The site considered here on Protein MIX23 from Bursaphelenchus poses a mixed chemical problem. It presents leucine, isoleucine and phenylalanine side chains alongside both acidic and basic residues, so a binder has to cover a greasy surface while accommodating charges of either sign. All structures and binding outcomes described here are computed, not measured.

Target sequence: MSDVPPVDCLDLSDFQRVINKLRDLEDKVSLRLNCELPTYSFPKNAKEICERFQKELAEIRRQRLNVMYNCLRENQQFVNLRKDKEEGQPLLTTIMGNLRFIRNEETVDEIIRAQTDQTANERCKKAELNP

Starting binder, a minibinder of 80 residues: GLSPLQILIVLRRIFRDEDPDALFDVAAKVGADPELSKAFEQLAKGRAADEDAVRAIAETLRKRGVNTSAEELKEKIRAL

Predicted structure:
């Protein structure tokens, strides 16, 4: 079962819309981390809070990576069907551009995840030290 | 006119169960023909399009095994 809205993987505007929505969800987790685990105080249930946020992050990231992987696969299928044919090369070239775009979005996603992980690690390491 | 990729996107939406390779071929051919591409764009925008061009698009689809008519094509695009 997928909780992600349907994506038209050949339509990069649609792909970007869905990926940005899922990135916004990750950003909202970061905001809640800062609210629930502030640097100036330490709530008694910090371990439970950290475990919940890590679970939320994992699910959001699973959905986002599934969209990227499925859209890479769909565009790659078109390339594989046509790579040895003479007709349709301009369209094939455009679809190969889709592949490059989606791969670049994966690289951006690594940066976003690293930023969120830095925040989560800073707050949740504090929880480990003050159980 | 619409680009071949834009045409492929529309064709995949209105002919969801058809062979993707057939739709690719149609999108490439229609997109490469300025008259057909212009007519497809007019249909996608909900405008009147050259009837001979619309019939040619439908024939291109039929040649690739997508059984449709100019009237069905117009109706399916309008329903998007």
């Amino acid at each position: 079962m997928s909780d992600v809205p349907p994506v038209d993987c050949l339509d990069l505007s649609d792909f970007q819309r869905v990926i940005n929505k899922l990135r916004d969800l990750e950003d909202k987790v970061s905001l809640r981390l800062n609210c629930e685990l502030p640097t100036y105080s330490f709530p008694k249930n910090a371990k439970e809070i950290c475990e919940r946020f890590q679970k939320e992050l994992a699910e959001i990231r699973r959905q986002r990576l599934n969209v990227m992987y499925n859209c890479l696969r769909e565009n790659q299928q078109f390339v594989n069907l046509r790579k040895d044919k003479e007709e349709g090369q301009p369209l094939l070239t455009t679809i190969m551009g889709n592949l490059r775009f989606i791969r670049n979005e994966e690289t951006v996603d690594e940066i976003i995840r690293a930023q969120t992980d830095q925040t989560a690690n800073e707050r949740c390491k504090k929880a480990e030290l003050n159980p | 006119g619409l680009s071949p990729l834009q045409i492929l996107i529309v064709l995949r939406r209105i002919f969801r169960d058809e062979d993707p390779d057939a739709l690719f071929d149609v999108a490439a051919k229609v997109g490469a023909d300025p008259e057909l591409s212009k007519a497809f764009e007019q249909l996608a925008k909900g405008r009147a399009a050259d009837e001979d061009a619309v019939r040619a698009i439908a024939e291109t689809l039929r040649k690739r095994g997508v059984n449709t008519s100019a009237e069905e094509l117009k109706e399916k695009i309008r329903a998007l």

The binder meets the site with its first two helices. In helix 1, Pro4 and Leu5 rest on target Leu91, while Leu8 and Ile9 cover target Leu10. Binder Arg12 pairs with target Glu74, and binder Arg13 with target Asp8 and Asp11. In helix 2, Pro20 touches target Phe78, Phe24 sits among target Phe78, Arg82, Gly88, Leu91, Leu92 and Ile95, and Asp21 and Asp25 pair with target Arg82. Swaps are always in the binder, and each variant is made from and compared with the parent, the best design up to that point.

D21S, F24W and A27M are evaluated together for their effect on binding, and the predicted call is unfavorable. In helix 2, serine gives up the salt bridges from Asp21 to target Arg82 and Lys85, tryptophan enlarges the ring at 24, and methionine lengthens a residue that only grazes target Leu91. Crowding is plausible, but the variant has no reliable placement in which to check it.

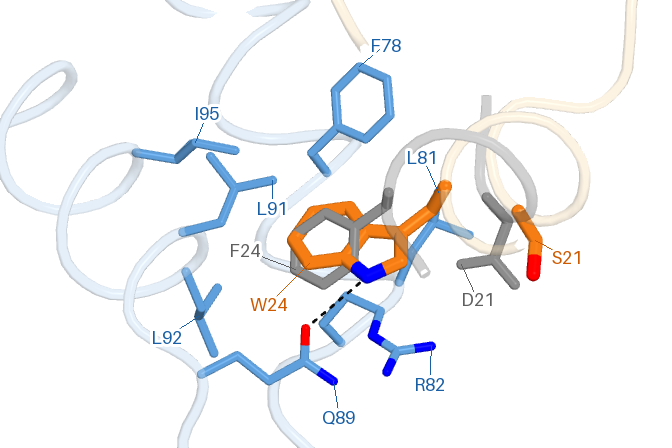
F24W and D21S near target Phe78, Arg82 and Leu91, with old side chains in gray, new ones in orange and target residues in blue. Each close-up shows one of several predicted models, with close polar atoms joined by dashes; some don't hold up in repeat predictions, and the text doesn't count them.

The modelled grip of the R12E, F24W variant on the target loosens. Binder Arg12 lies against target Leu10 and Phe78 and pairs with Glu74, so glutamate would bring like charges together. The bulkier ring at 24 may also contribute. No dependable complex emerges, and the two effects cannot be separated.

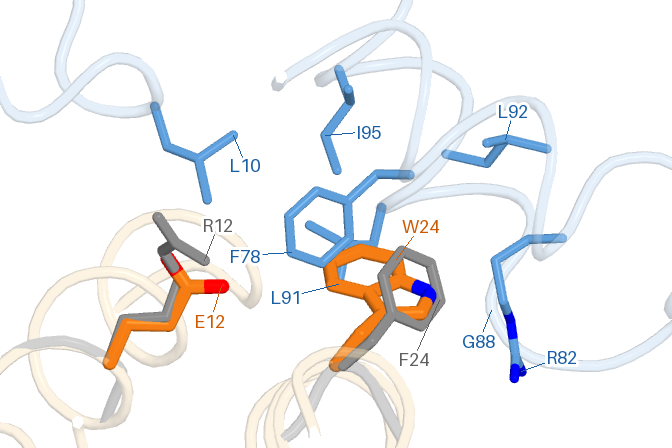
F24W and R12E, overlaid on the parent's pose, with target Leu10, Phe78 and Leu91.

The entry for L5F with R13S lists the predicted effect on binding as unfavorable. Phenylalanine puts a rigid ring where binder Leu5 fits against target Leu91 and Thr94. Serine is too short and too neutral to replace the salt bridges from Arg13 to target Asp8 and Asp11. Either swap could account for the uncertain docking.

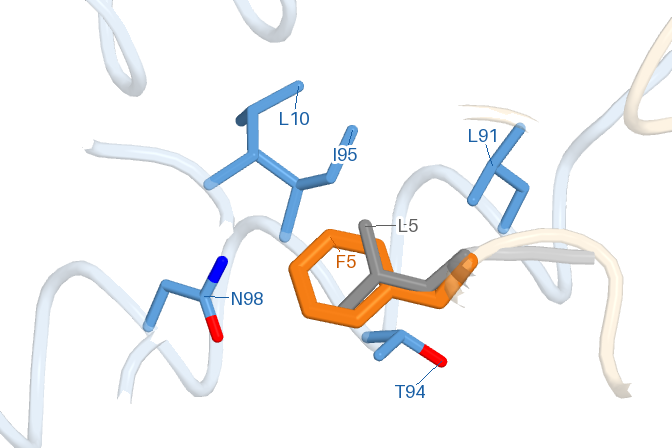
L5F, overlaid on the parent's pose, with target Leu91, Thr94 and Ile95.

D21R and F24E are assessed as a pair, and the computed call is unfavorable. Arginine at 21 would face the positive target residues Arg82 and Lys85, while glutamate at 24 would bring a charge among Phe78, Leu91, Leu92 and Ile95. Both look chemically mismatched, although the new contacts remain unresolved.

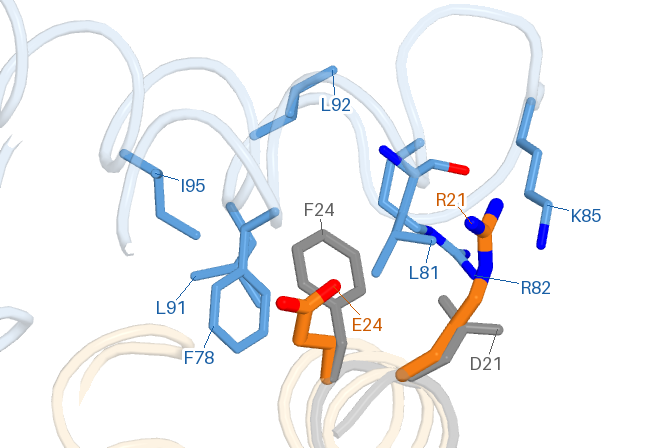
F24E and D21R, overlaid on the parent's pose, with target Phe78, Arg82 and Lys85.

With R13Y alone, the predicted grip loosens. Binder Arg13 reaches from helix 1 to Asp8 and Asp11 in a target loop. Tyrosine can donate a hydrogen bond but has no positive charge to offer, and the variant finds no settled position. Since nothing else changes, the result suggests that this acidic loop needs a cationic partner.

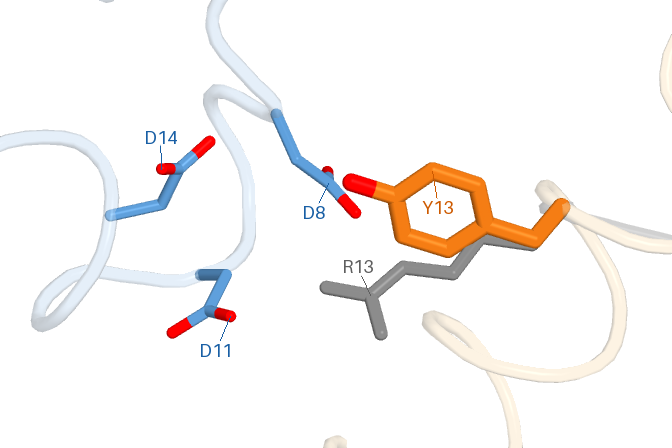
R13Y, overlaid on the parent's pose, with target Asp8, Asp11 and Asp14.

For R12V with F24W, the expected effect on binding is listed as unfavorable. Valine avoids the repulsion that glutamate might cause at 12, but it cannot pair with target Glu74 and has less reach toward Leu10 and Phe78. The placement is again unreliable. Tryptophan has appeared only alongside other swaps, so its own cost is unknown.

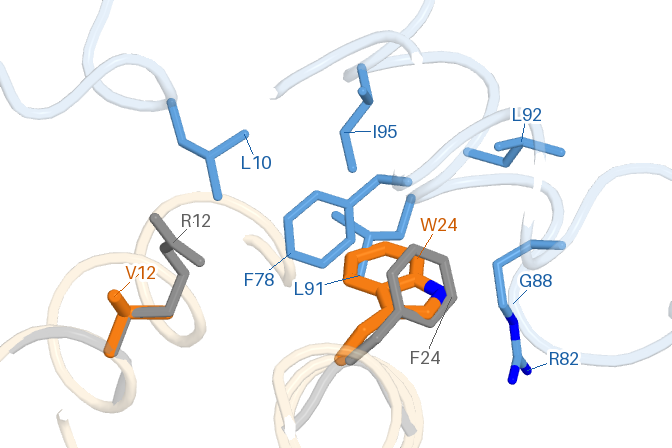
F24W and R12V, overlaid on the parent's pose, with target Leu10, Phe78 and Ile95.

On evaluation of D21F with F24D, the predicted call is unfavorable. The acid and the aromatic ring trade places in helix 2. A ring now occupies the position beside target Arg82 and Lys85, and a short carboxylate points toward the leucine-rich pocket. Stripping water from that charge would probably be costly, though no trustworthy pose shows it.

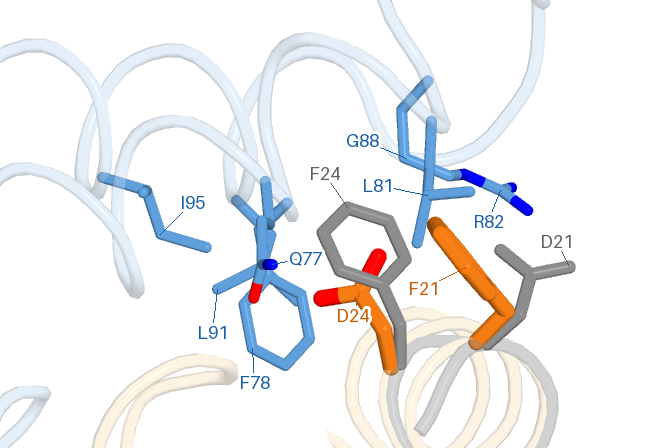
F24D and D21F, overlaid on the parent's pose, with target Phe78, Arg82 and Leu91.

The modelled grip of the P4A variant tightens. Binder residue 4 rests on target Leu91 both before and after the swap, so the contacts do not explain the gain. Alanine restores a backbone NH and may let the start of helix 1 settle more comfortably. This variant becomes the parent.

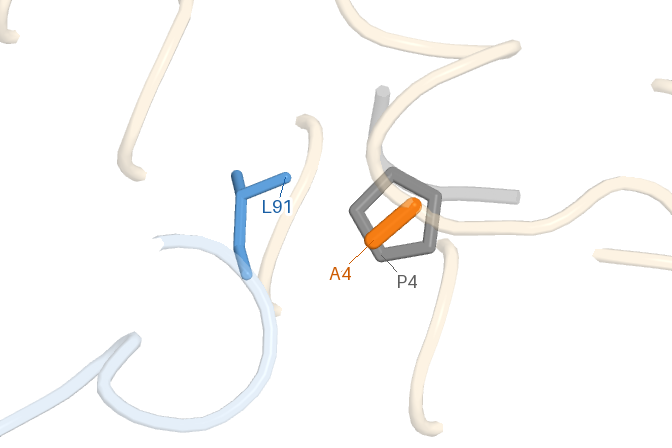
P4A beside target Leu91.

The entry for A4V, L5R and F24K gives the predicted effect as strongly unfavorable. All three binder positions touch target Leu91 in the parent, where Leu5 also reaches Thr94 and Ile95. The swaps add a branched side chain and two positive charges to this largely nonpolar patch, with Lys24 near target Arg82 and Lys85. The charges are the likelier problem, but no firm binding mode is available to confirm that.

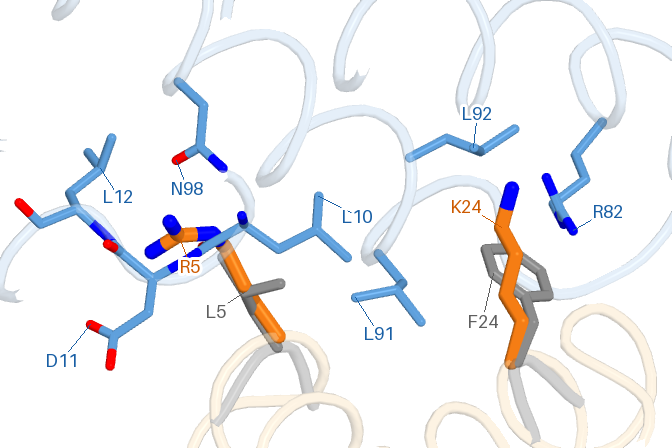
F24K and L5R, overlaid on the parent's pose, with target Arg82, Leu91 and Leu92.

D21A and K38R are tested together, and the computed call on binding is favorable. Binder residue 21 loses its salt bridge to target Arg82, but as alanine it nestles against Leu81 and makes a backbone hydrogen bond to Arg82. Residue 38, in helix 3, has no lasting target contact in either form. The new fit at 21 is the more obvious explanation, although it is not isolated. Both swaps pass into the parent.

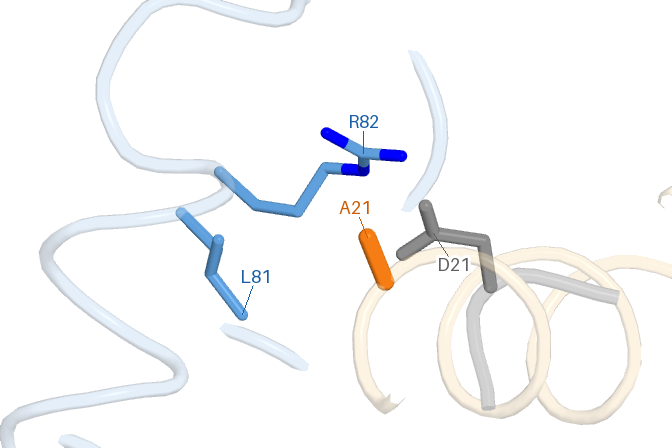
D21A with target Leu81 and Arg82.

With F24V alone, the predicted grip loosens sharply. Binder Phe24 spans the pocket from target Phe78 and Arg82 to Gly88, Leu91, Leu92 and Ile95. Valine is also hydrophobic, but it is much shorter and less suited to a helix, and the variant no longer docks convincingly. Hydrophobicity alone appears insufficient here, and the size and flat shape of the ring probably matter.

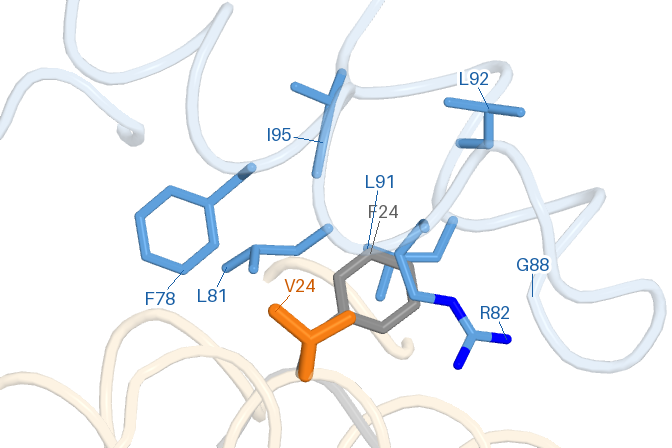
F24V with target Phe78, Leu91, Leu92 and Ile95.

R13Y with A21E is listed as strongly unfavorable for predicted binding. Tyrosine removes the salt bridge from binder Arg13 to target Asp8, and glutamate puts a longer, charged side chain where Ala21 meets target Leu81. The pose is uncertain. R13Y has already scored poorly by itself, so little can be concluded about the glutamate.

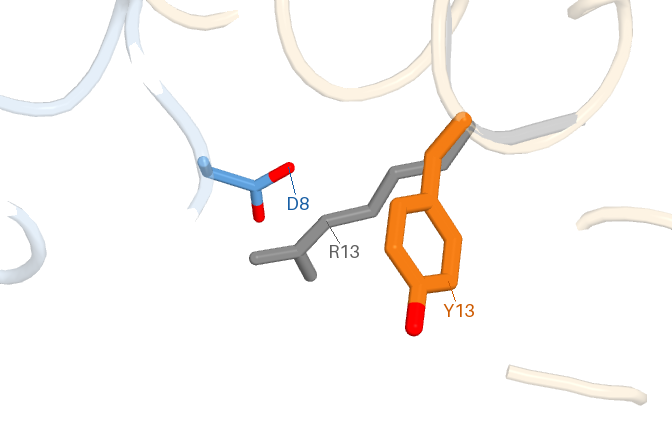
R13Y, overlaid on the parent's pose, with target Asp8.

Q6N and S69T are evaluated jointly, and the predicted call is favorable. Binder residue 6 in helix 1 and residue 69 in a loop make no persistent contact with the target before or after these conservative swaps. The contacts therefore offer no explanation. Both swaps are carried forward.

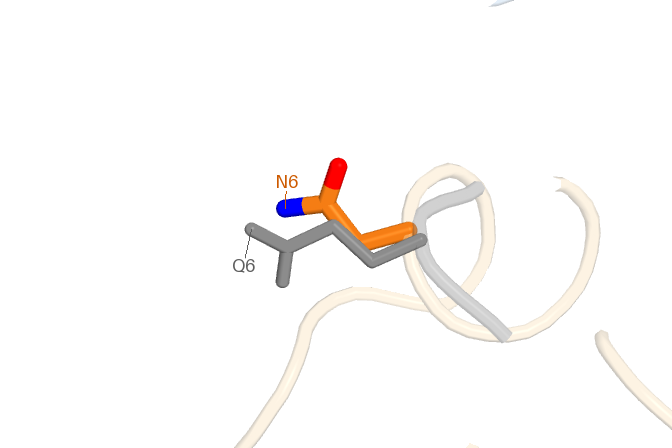
Q6N, with no target residue close enough to be drawn.

The computed grip of the I9L, P20A, F24Y variant loosens greatly. Leucine reshapes the side chain lying on target Leu10 and Asp11, and alanine removes the proline ring that touches target Phe78. Tyrosine keeps an aromatic ring at 24 but adds a hydroxyl that the pocket may be unable to satisfy. Each swap is modest, yet together they leave no credible complex.

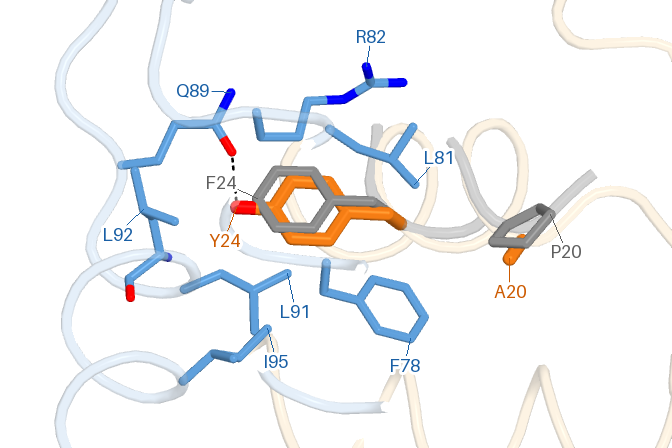
F24Y and P20A with target Phe78, Leu91 and Leu92.

The entry for F24L with D25E shows a strongly unfavorable predicted effect. Leucine is nonpolar and suits a helix, but it lacks the broad face that binder Phe24 presents to the pocket. Glutamate keeps the charge of Asp25 while lengthening its reach, which may disturb the salt bridge to target Arg82. With the pose unresolved, either could be responsible, though a loss at 24 would agree with F24V.

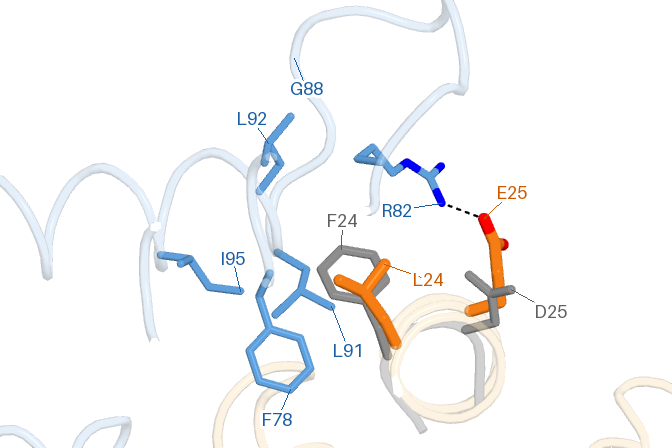
F24L and D25E with target Phe78, Arg82 and Ile95.

L5N, R12N and F24Y are assessed together, and the modelled call is strongly unfavorable. Asparagine at 5 replaces a nonpolar contact with target Leu91 and Thr94 by a polar amide. At 12 it lacks the charge and length with which arginine engages target Glu74 and Phe78. Together with the hydroxyl at 24, these swaps alter both binding helices, and the variant cannot be placed with assurance.

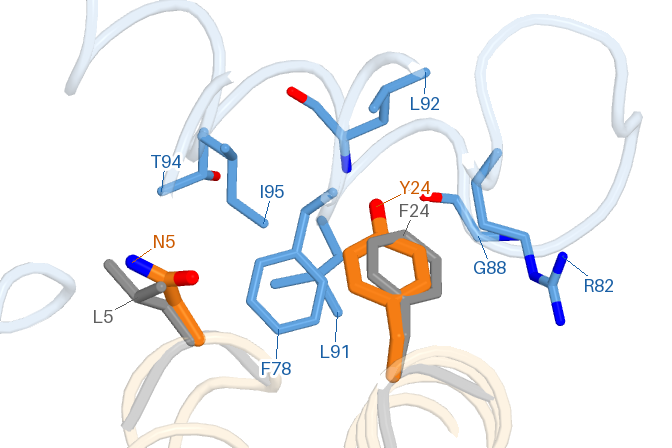
F24Y and L5N, overlaid on the parent's pose, with target Phe78, Leu91 and Thr94.

With L2P, R16P and T60S, the predicted grip tightens. Binder Pro2 brushes target Thr94, whereas Leu2 has no stable contact. Residue 16, in the loop between the binding helices, and residue 60, in helix 4, do not engage the target in either form. So faint a contact explains little. The prolines might stiffen the binder's backbone, but no single swap can be credited. All three join the parent.

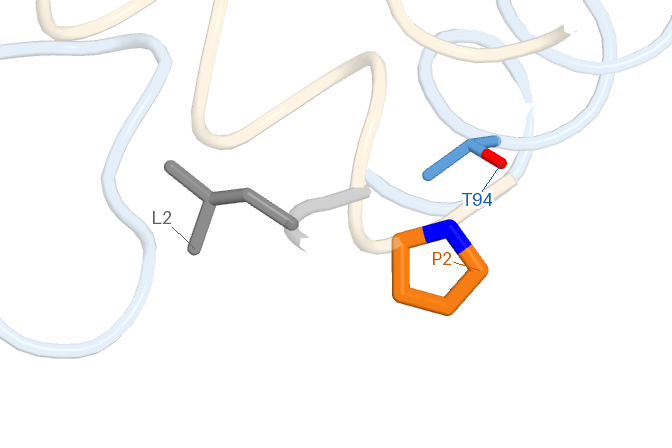
L2P beside target Thr94, with the parent overlaid on the new pose.

For P2D, A21S and F24V, the computed effect on binding is recorded as strongly unfavorable. The binder adopts a different pose. Asp2 loses the light touch on target Thr94, Ser21 leaves Leu81 to hydrogen-bond with target Arg62, and Val24 lies against target Arg62 and Leu65 instead of the original pocket. Given the result for F24V alone, the shift is consistent with the loss of an anchoring ring.

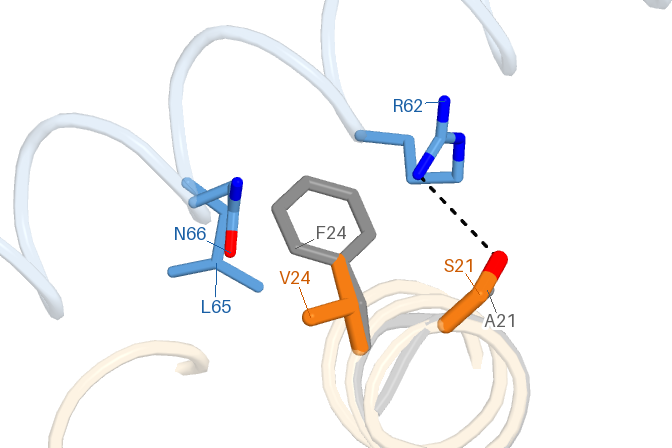
F24V and A21S with target Arg62, Leu65 and Asn66, with the parent overlaid on the new pose.

The best design overall is the L2P, R16P, T60S variant, which also inherits P4A, Q6N, D21A, K38R and S69T. It is predicted to bind far better than the starting design, and its modelled interface is well defined.

Final sequence: GPSALNILIVLRRIFPDEDPAALFDVAAKVGADPELSRAFEQLAKGRAADEDAVRAIAESLRKRGVNTTAEELKEKIRAL

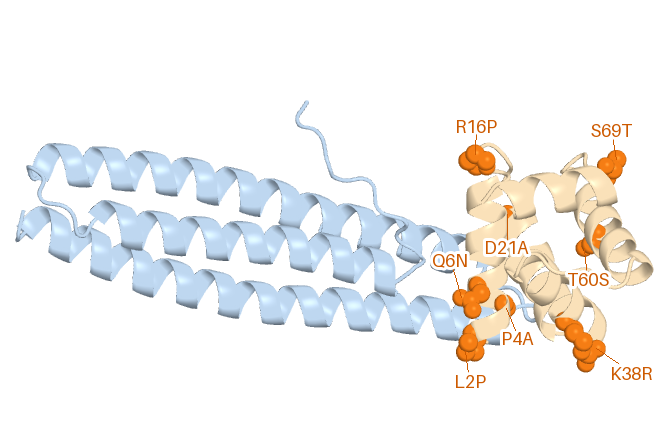
The whole final complex, with the target in pale blue, the binder in pale orange and the side chains that differ from the start as orange spheres.

For this target, the predictions favor a nonpolar core flanked by matched charges. Phenylalanine at binder position 24 fills the pocket around target Phe78, Leu91, Leu92 and Ile95. Every variant that replaces it fares worse, although only valine is tried alone. Binder Leu5, Leu8, Ile9 and Pro20 extend the nonpolar cover over target Leu91, Leu10 and Phe78. Around that core, the favored design keeps Arg13 against target Asp8 and Asp11, Arg12 against Glu74, and Asp25 against Arg82. Of these charges, Arg13 has the most direct support.

Small alanines suit the binder's edge positions, 4 beside target Leu91 and 21 beside Leu81, and a salt bridge from 21 appears dispensable. The predictions argue against shrinking the ring at 24, placing charged or polar groups at 5 or 24, and removing the positive charge at 12 or 13. They favor keeping the central contacts intact while making small changes at the rim and away from the interface.